# Mutating a minibinder against a Verrucomicrobium response regulator

The target was a response regulator from Verrucomicrobium, or possibly one domain of it.

Target sequence: MKPVTPKDSLRIFIVEDHEAILKMLSGYLRARGHTVVSACDIGNARQSFPGGQWDLLICDKHLPDGDGWELLLEPTQVPEPPYRVAMSGAATDRDVETALIDGCHHLPKPFGIEQIDAIVKAATHRRAGLACGIPRSENV

Starting binder sequence: DEEEESEEEEELFMELLDAVLEAIENGDVDKLEYYKRIVKKARKKVKDEELARQFRFLFDIIIEFLKEQSQ

Modelled complex:
């Protein structure tokens, strides 16, 4: 597997408190050539996330300081919001339905490389559409 | 016991993950082949379903990078 070219490199923000999952996901994405920044809770995420332009945001539901999906579902103030991924281990059916209604891609744990590659492909395609002047405020 | 065994297996996973990511960064095919065998063996031993799937993901990462090196 070759790293992506610089123009295909995504800026990815990940919110996950499980060290193994975070390192595995970050390591894989960095090895693919993407820029990855992470936070282990909502508080740290709020300090880092607004300061950047992100192509992809992956956020776990159960974080030490609350429900991380609240970060995904907040109205954005940026002109080009990221592709949003709602990650979960033990989400209820209602939680999943809420994320889907708000246009987030749901990623249940455990996941595989194929699911991550599909998310990256979708985020890349969305960014390419925005660069061509086709505005999309949601993932679709 | 089960709690000690699971804790030991998580430590093994984290050590293997670090080693694999380092080997990928260095392009060290010999180490990746070695870790592939170790991860495959560990997968078969692990009883916790979530941890077993984490080992599966790690195995798949190794396979993807080995394919790239064989071109």
């Amino acid at each position: 597997m070759k790293p992506v070219t610089p123009k295909d490199s995504l800026r990815i923000f990940i919110v996950e408190d499980h060290e193994a999952i975070l390192k595995m996901l970050s390591g894989y994405l960095r090895a693919r050539g993407h820029t990855v920044v992470s936070a282990c809770d909502i508080g740290n995420a709020r300090q880092s996330f607004p300061g950047g332009q992100w192509d992809l945001l992956i956020c776990d539901k159960h974080l030490p300081d609350g429900d991380g999906w609240e970060l995904l579902l907040e109205p954005t103030q940026v002109p080009e919001p990221p592709y949003r991924v709602a990650m979960s281990g033990a989400a209820t059916d209602r939680d999943v339905e809420t994320a889907l209604i708000d246009g987030c891609h749901h990623l249940p744990k455990p996941f595989g490389i194929e699911q991550i590659d599909a998310i990256v492909k979708a985020a890349t395609h969305r960014r390419a559409g925005l660069a061509c002047g086709i505005p999309r405020s949601e993932n679709v | 016991d089960e709690e000690e065994e699971s804790e030991e297996e998580e430590e093994l996973f984290m050590e293997l993950l670090d080693a694999v990511l380092e080997a990928i960064e260095n392009g060290d095919v010999d180490k990746l082949e070695y870790y592939k065998r170790i991860v495959k063996k560990a997968r078969k031993k692990v009883k916790d379903e979530e941890l077993a799937r984490q080992f599966r993901f790690l195995f798949d990462i190794i396979i993807e990078f080995l394919k790239e090196q064989s071109q």

Every structure and every verdict on binding here came from computation, not from experiment.

## Helix 1 and the outer positions of helix 3

The first mutant changed the binder's glutamate 9 to asparagine, at a helix 1 position with no lasting contact with the target. It scored level with the starting design, which remained the running best. Asn9 did not engage the target either, which probably explains the indifference, although elsewhere binder Gln54 met target Met24 and binder Phe65 left target Ala31.

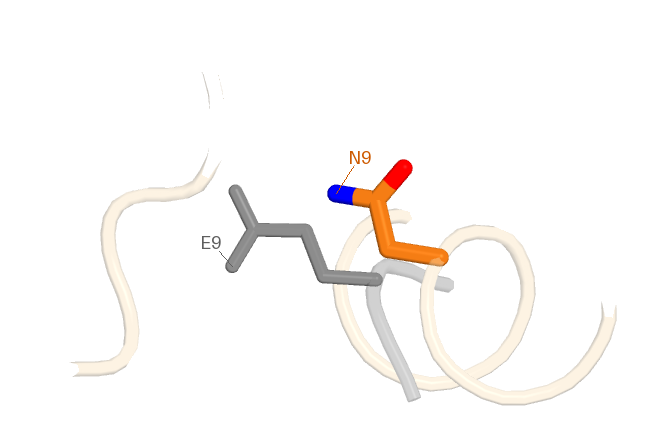
Glutamate 9 to asparagine, with the old side chain gray and the new one orange; target residues, blue in close-ups, are too distant to appear here. Throughout, dashed lines are the polar contacts of just the one model drawn; the text follows the consensus of the predictions, so the two can differ.

The next mutant combined leucine 17 to glycine, leucine 21 to threonine and glutamate 68 to isoleucine. In helix 1, Leu17 had rested against target Lys23 and Met24, and Leu21 against target Gly27. In helix 3, Glu68 had hydrogen-bonded to the backbone of target Met1 and Lys2. The modelled interface deteriorated sharply, and the binder could not be placed reliably. Glycine removes a hydrophobic side chain and tends to loosen helices, but any of these mutations could have contributed.

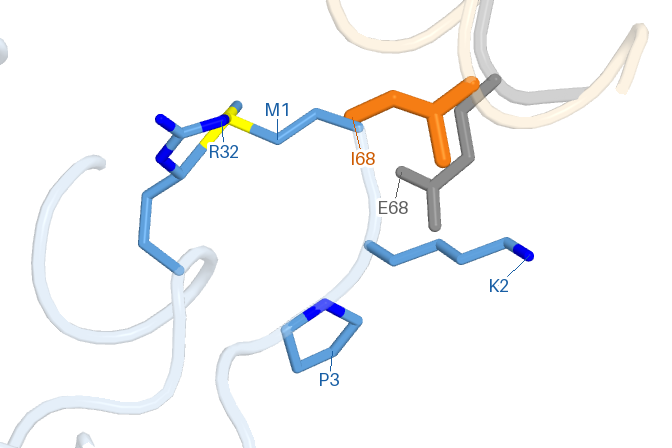
Glutamate 68 to isoleucine, with the mutant overlaid on the earlier design's pose, near target Met1, Lys2, Pro3 and Arg32.

Glutamate 68 to phenylalanine, made alone, replaced the same hydrogen-bonding side chain beside target Met1 and Lys2. This mutant scored below the running best. The ring lay against target Met1, Lys2 and Pro3 without the hydrogen bonds, while binder Phe57 lost target Ile116 and binder Phe65 lost target Met1. The target's backbone here seemed better served by a polar partner.

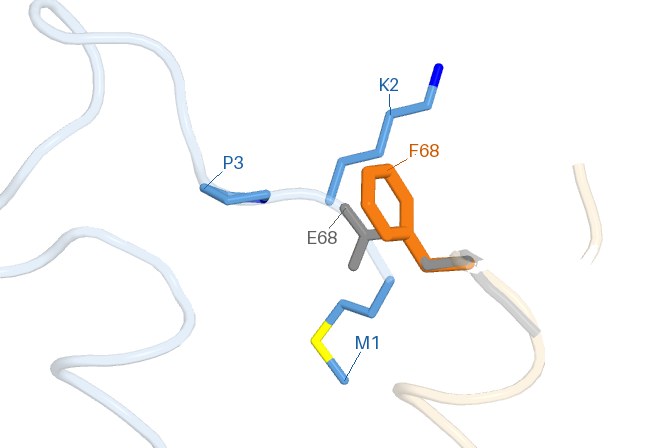
Glutamate 68 to phenylalanine, beside target Met1, Lys2 and Pro3.

Leucine 21 to histidine, glutamate 50 to tryptophan and aspartate 60 to leucine came together. Leu21 had covered target Gly27, while in helix 3 Glu50 had grazed target Ile21 and Asp60 had leaned on target Ile113. The combination was predicted to destabilize the complex severely. No dependable arrangement of the chains emerged, so there were no new contacts to explain the loss.

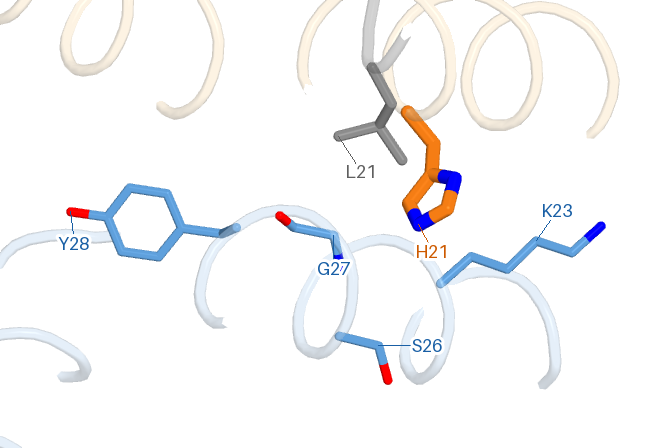
Leucine 21 to histidine, near target Lys23, Ser26, Gly27 and Tyr28.

Another mutant joined leucine 17 to glutamate, arginine 53 to leucine and isoleucine 61 to valine. Leu17 had touched target Lys23 and Met24, Arg53 target Pro110, and Ile61 target Tyr28 and Ile113. It scored far below the running best, again without a trustworthy placement. A charge against target Met24 could be costly, and both mutants lacking binder Leu17 fared badly, but neither isolated that position.

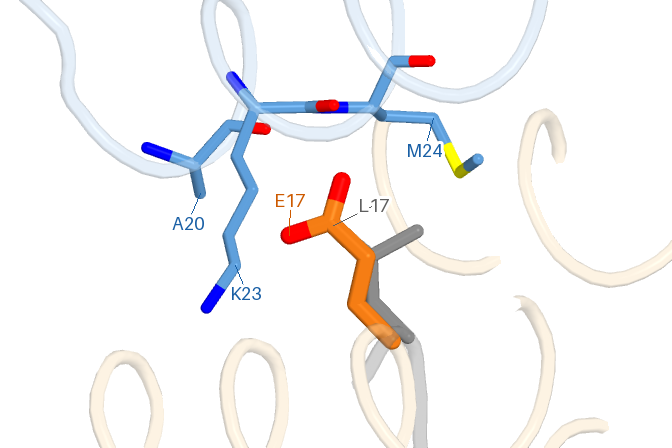
Leucine 17 to glutamate, near target Ala20, Lys23 and Met24.

Aspartate 60 to leucine was then made by itself, at the position adjoining target Ile113. It was predicted to diminish binding greatly. Leu60 only brushed that isoleucine, and binder Phe57 lost target Ile116, although binder Ile61 gained target Met24 and binder Glu68 formed a salt bridge with target Arg32. These shifts did not readily explain so large a loss. Still, this mutation might have sufficed to sink the earlier combination containing it, and it showed that a hydrophobic neighbor does not always call for a hydrophobic partner.

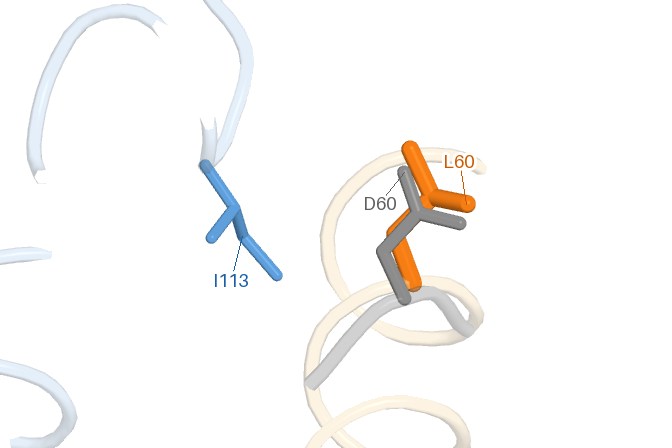
Aspartate 60 to leucine, beside target Ile113.

## Around target Ile21, Met24 and the Pro110 loop

Glutamine 54 to leucine altered a helix 3 residue in glancing contact with target His18, Ala20, Ile21 and Met24. The modelled interface improved, and this mutant became the running best. Leu54 touched the same residues just as lightly, but binder Glu64 and Glu68 both gained salt bridges to target Arg32. Leucine may have suited the largely nonpolar patch or helped seat the helix; its own contacts did not settle the reason.

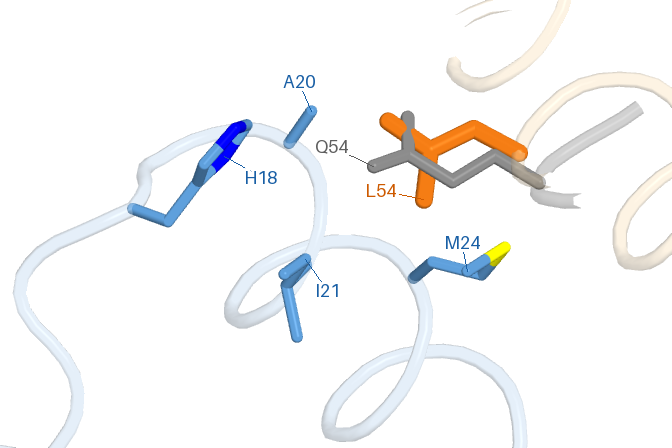
Glutamine 54 to leucine, among target His18, Ala20, Ile21 and Met24.

With Leu54 carried forward, glutamate 10 to glutamine removed a helix 1 charge that had skimmed target His18. Predicted binding was essentially unchanged, and the mutation was not kept. Gln10 had no persistent partner, suggesting that the faint contact had been worth little.

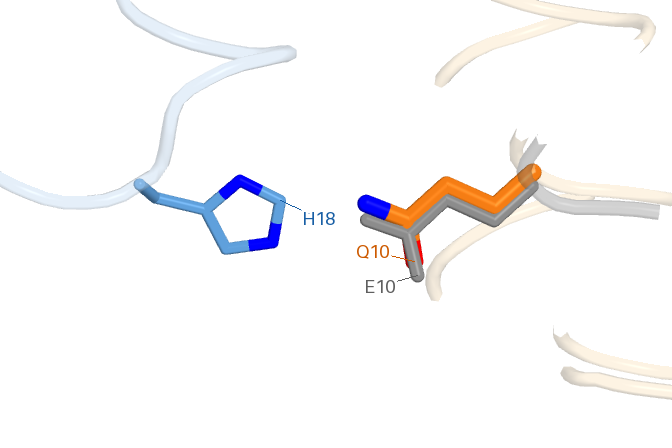
Glutamate 10 to glutamine, near target His18.

Next came arginine 53 to tryptophan, where the old side chain had lain against Pro110 in a target loop. The mutation was predicted to stabilize the complex and entered the running best. Trp53 reached target Ile21, Met24, Lys109, Pro110 and Phe111, and hydrogen-bonded to the Phe111 backbone. Binder Leu54 also settled against target Ile21. The broad indole ring probably filled a hydrophobic space between the target's helix and loop that the slender, charged arginine had left open.

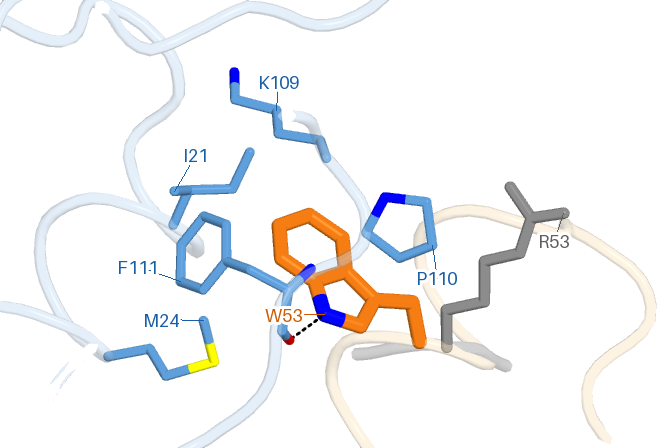
Arginine 53 to tryptophan, among target Ile21, Met24, Lys109, Pro110 and Phe111.

Phenylalanine 57 to tyrosine added a hydroxyl one helical turn away, on a ring nestled among target Met24, Phe111, Gly112, Ile113 and Ile116. The modelled interface deteriorated, so Phe57 stayed. Tyr57 kept those neighbors except Ile116. Burying a hydroxyl costs its interactions with water, and this nonpolar pocket probably offered nothing in return.

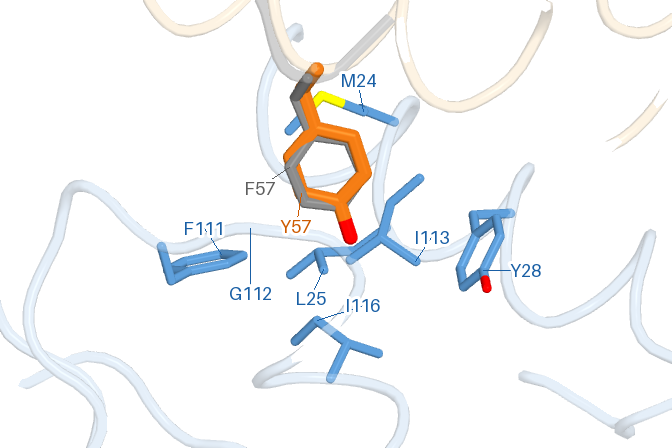
Phenylalanine 57 to tyrosine, among target Met24, Leu25, Tyr28, Phe111, Gly112, Ile113 and Ile116.

## Target Tyr28 and the rim of the interface

Methionine 14 to leucine, isoleucine 61 to methionine and glutamate 64 to leucine were made together. Met14 had touched target Glu19, Ala20 and Lys23, and Ile61 target Tyr28 and Ile113. Glu64 had paired with target Arg32 but also sat near the like-charged target Asp117. The mutant scored above the running best and replaced it, carrying all three mutations forward.

Leu14 retained only target Ala20, while binder Met61, Leu64 and Phe57 gathered around target Tyr28. Binder Asp18 lost its salt bridge to target Lys23, and Phe57 lost target Ile116. Better burial of the tyrosine and relief of charge repulsion plausibly outweighed these losses, but no single mutation could be credited.

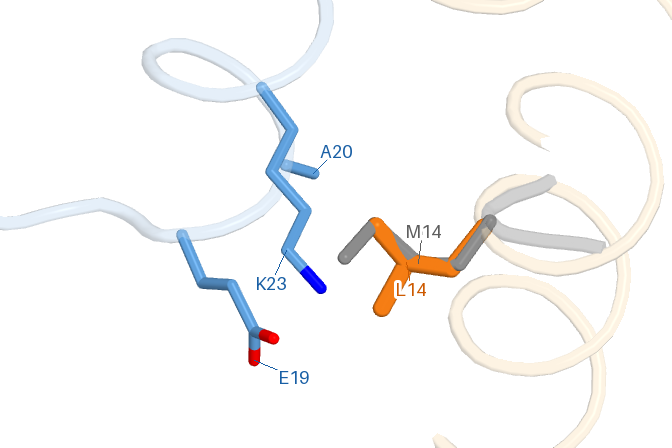
Methionine 14 to leucine, near target Glu19, Ala20 and Lys23.

Aspartate 60 to asparagine revisited a residue that by then only grazed target Ile113. The modelled interface held steady, and Asp60 was retained. Asn60 made the same light contact, and binder Glu68 picked up target Met1. Set beside the leucine result in an earlier background, this suggested that a small polar side chain mattered more here than a negative charge.

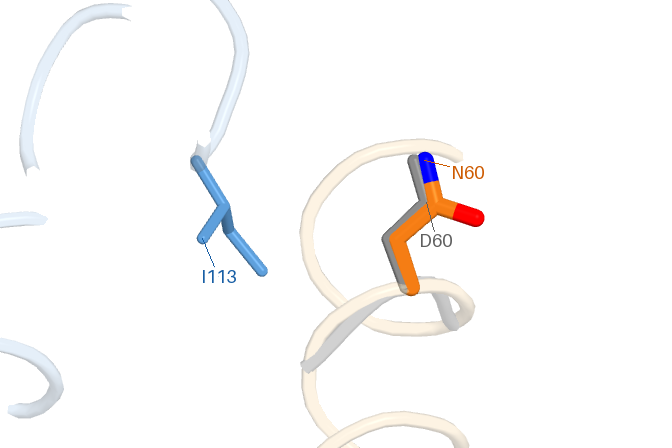
Aspartate 60 to asparagine, beside target Ile113.

Glutamate 50 to glycine removed a side chain that now rested on target His18 and hydrogen-bonded to it. The mutant scored about even with the running best and was set aside. Gly50 made no stable contact, and binder Trp53 lost its hydrogen bond to the target Phe111 backbone. Neither bond appeared essential, perhaps because water can satisfy such groups nearly as well.

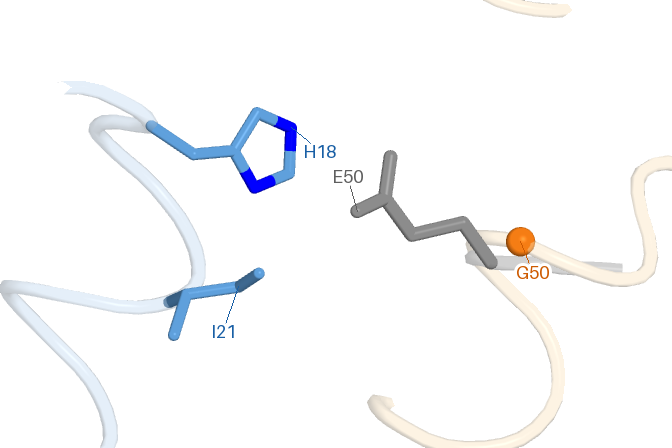
Glutamate 50 to glycine, near target His18 and Ile21.

In helix 1, glutamate 10 to glycine took away a side chain that had come to lie against target Ala20. Predicted binding hardly moved, leaving the running best in place. Gly10 had no regular contact with the target. As with glutamine, this position seemed to contribute little.

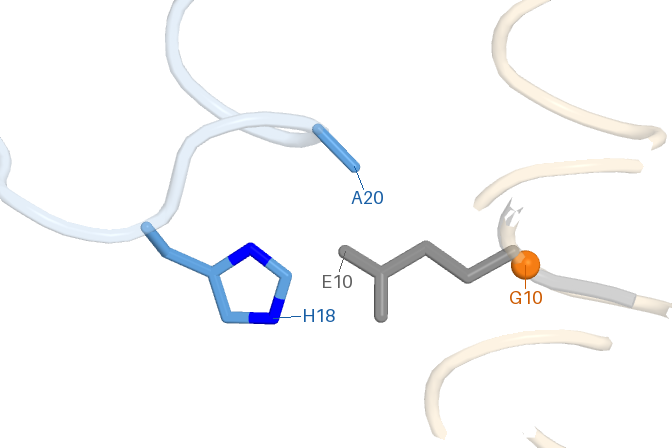
Glutamate 10 to glycine, near target His18 and Ala20.

The following mutant carried glutamate 2 to glutamine, glycine 27 to arginine and glutamate 50 to threonine. Binder Glu2, in helix 1, and binder Gly27, in a loop, had no consistent target partners, whereas Glu50 had its hydrogen bond to target His18. The result was on a par with the running best, which stood. Gln2 remained uninvolved, Arg27 brushed target Pro3, and Thr50 skimmed target His18 and Ile21. Binder Leu54 gained target Ala20 and binder Glu68 gained target Met1, while binder Glu10 approached the like-charged target Glu19. These changes were presumably minor or offsetting.

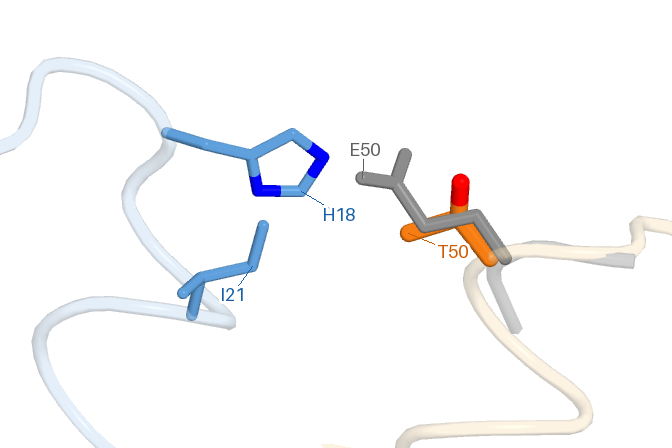
Glutamate 50 to threonine, near target His18 and Ile21.

## Along helix 3, from target His18 to Arg32

Aspartate 18 to glutamate and valine 39 to alanine, in helices 1 and 2, accompanied phenylalanine 65 to histidine in helix 3. Only Phe65 had steadily engaged the target, at Tyr28, Ala31 and Arg32. The complex was predicted to be about as stable as before, and nothing was carried forward. Glu18 and Ala39 stayed uninvolved, while His65 touched target Met1 and hydrogen-bonded to its backbone. Binder Met61 gained target Ile113, and binder Glu68 reached target Met1 and the Lys2 backbone. The new contacts may have compensated for those of the phenylalanine.

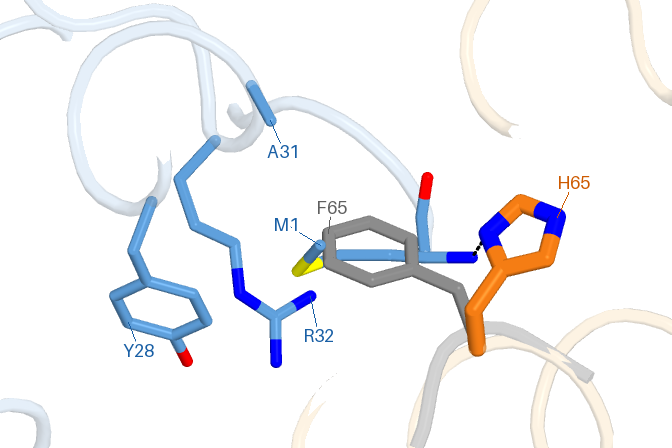
Phenylalanine 65 to histidine, near target Met1, Tyr28, Ala31 and Arg32.

Glutamate 50 to threonine returned alongside tryptophan 53 to phenylalanine and leucine 54 to glutamine. Glu50 had bonded to target His18, Trp53 had bridged target Ile21 and Met24 to the Pro110 loop, and Leu54 had touched target Met24. The mutant roughly tied with the running best and did not displace it. Thr50 still touched His18, Phe53 kept the tryptophan's neighbors, and Gln54 met Met24, but the hydrogen bonds from positions 50 and 53 were gone. Aromatic bulk at 53 therefore seemed more important than its hydrogen bond. Leucine's earlier advantage at 54 was not evident here, though the accompanying mutations could have masked it.

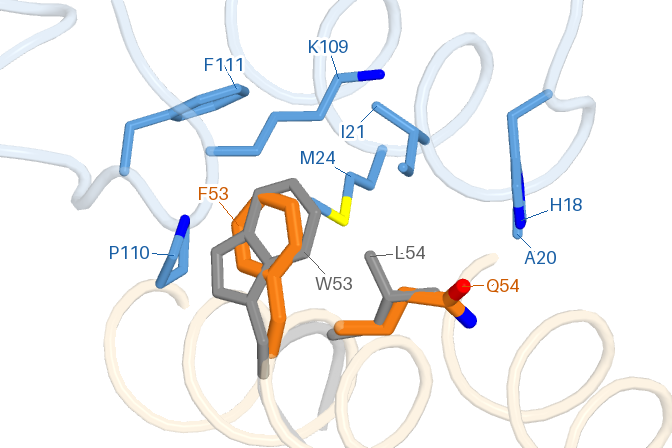
Tryptophan 53 to phenylalanine and leucine 54 to glutamine, among target His18, Ala20, Ile21, Met24, Lys109, Pro110 and Phe111.

Glutamate 68 to aspartate shortened the side chain that formed a salt bridge with target Arg32. The modelled interface was neither clearly better nor worse, and Glu68 stayed. Asp68 gave up the bridge, touched target Met1 and hydrogen-bonded to the backbone of target Met1 and Lys2. An acidic group here could apparently use either set of polar partners, an option phenylalanine had lacked.

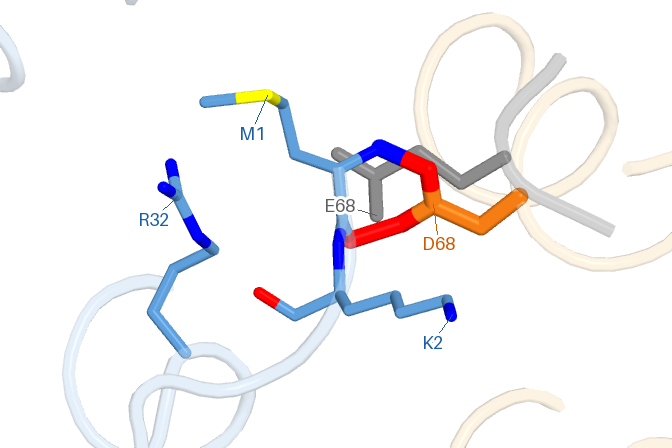
Glutamate 68 to aspartate, near target Met1, Lys2 and Arg32.

## The whole interface

The best design overall scored far above the start. It carried methionine 14 to leucine, arginine 53 to tryptophan, glutamine 54 to leucine, isoleucine 61 to methionine and glutamate 64 to leucine.

Final binder sequence: DEEEESEEEEELFLELLDAVLEAIENGDVDKLEYYKRIVKKARKKVKDEELAWLFRFLFDMIILFLKEQSQ

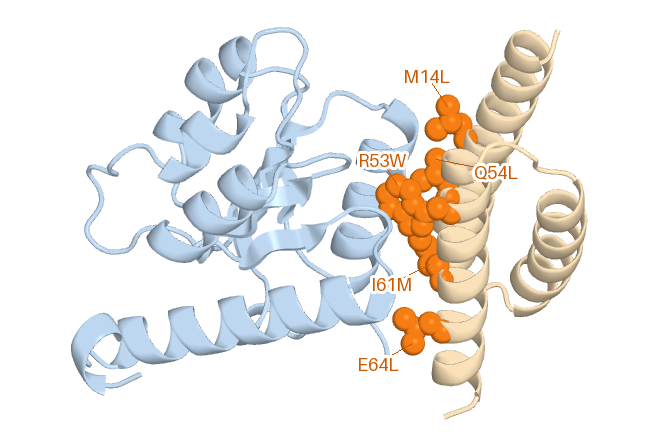
The final complex, with the target pale blue, the binder pale orange and side chains that differ from the start as orange spheres.

The predictions favored a hydrophobic face on binder helix 3. At its center were an aromatic residue at 53, between target Ile21, Met24 and the Pro110 loop, and phenylalanine at 57. Leucine at 54 helped when introduced, and Met61 and Leu64 against target Tyr28 were favored as a group with Leu14. Binder Phe13, Leu17 and Leu21 covered the target helix from Ala20 to Gly27, although their individual contributions were never isolated.

At the edges, the predictions favored a small polar residue at binder position 60 and an acidic one at 68, while positions 9, 10 and 50 tolerated change. They argued against leucine at 60, tyrosine at 57 and phenylalanine at 68, and, less certainly, against giving up the leucines at 17 and 21.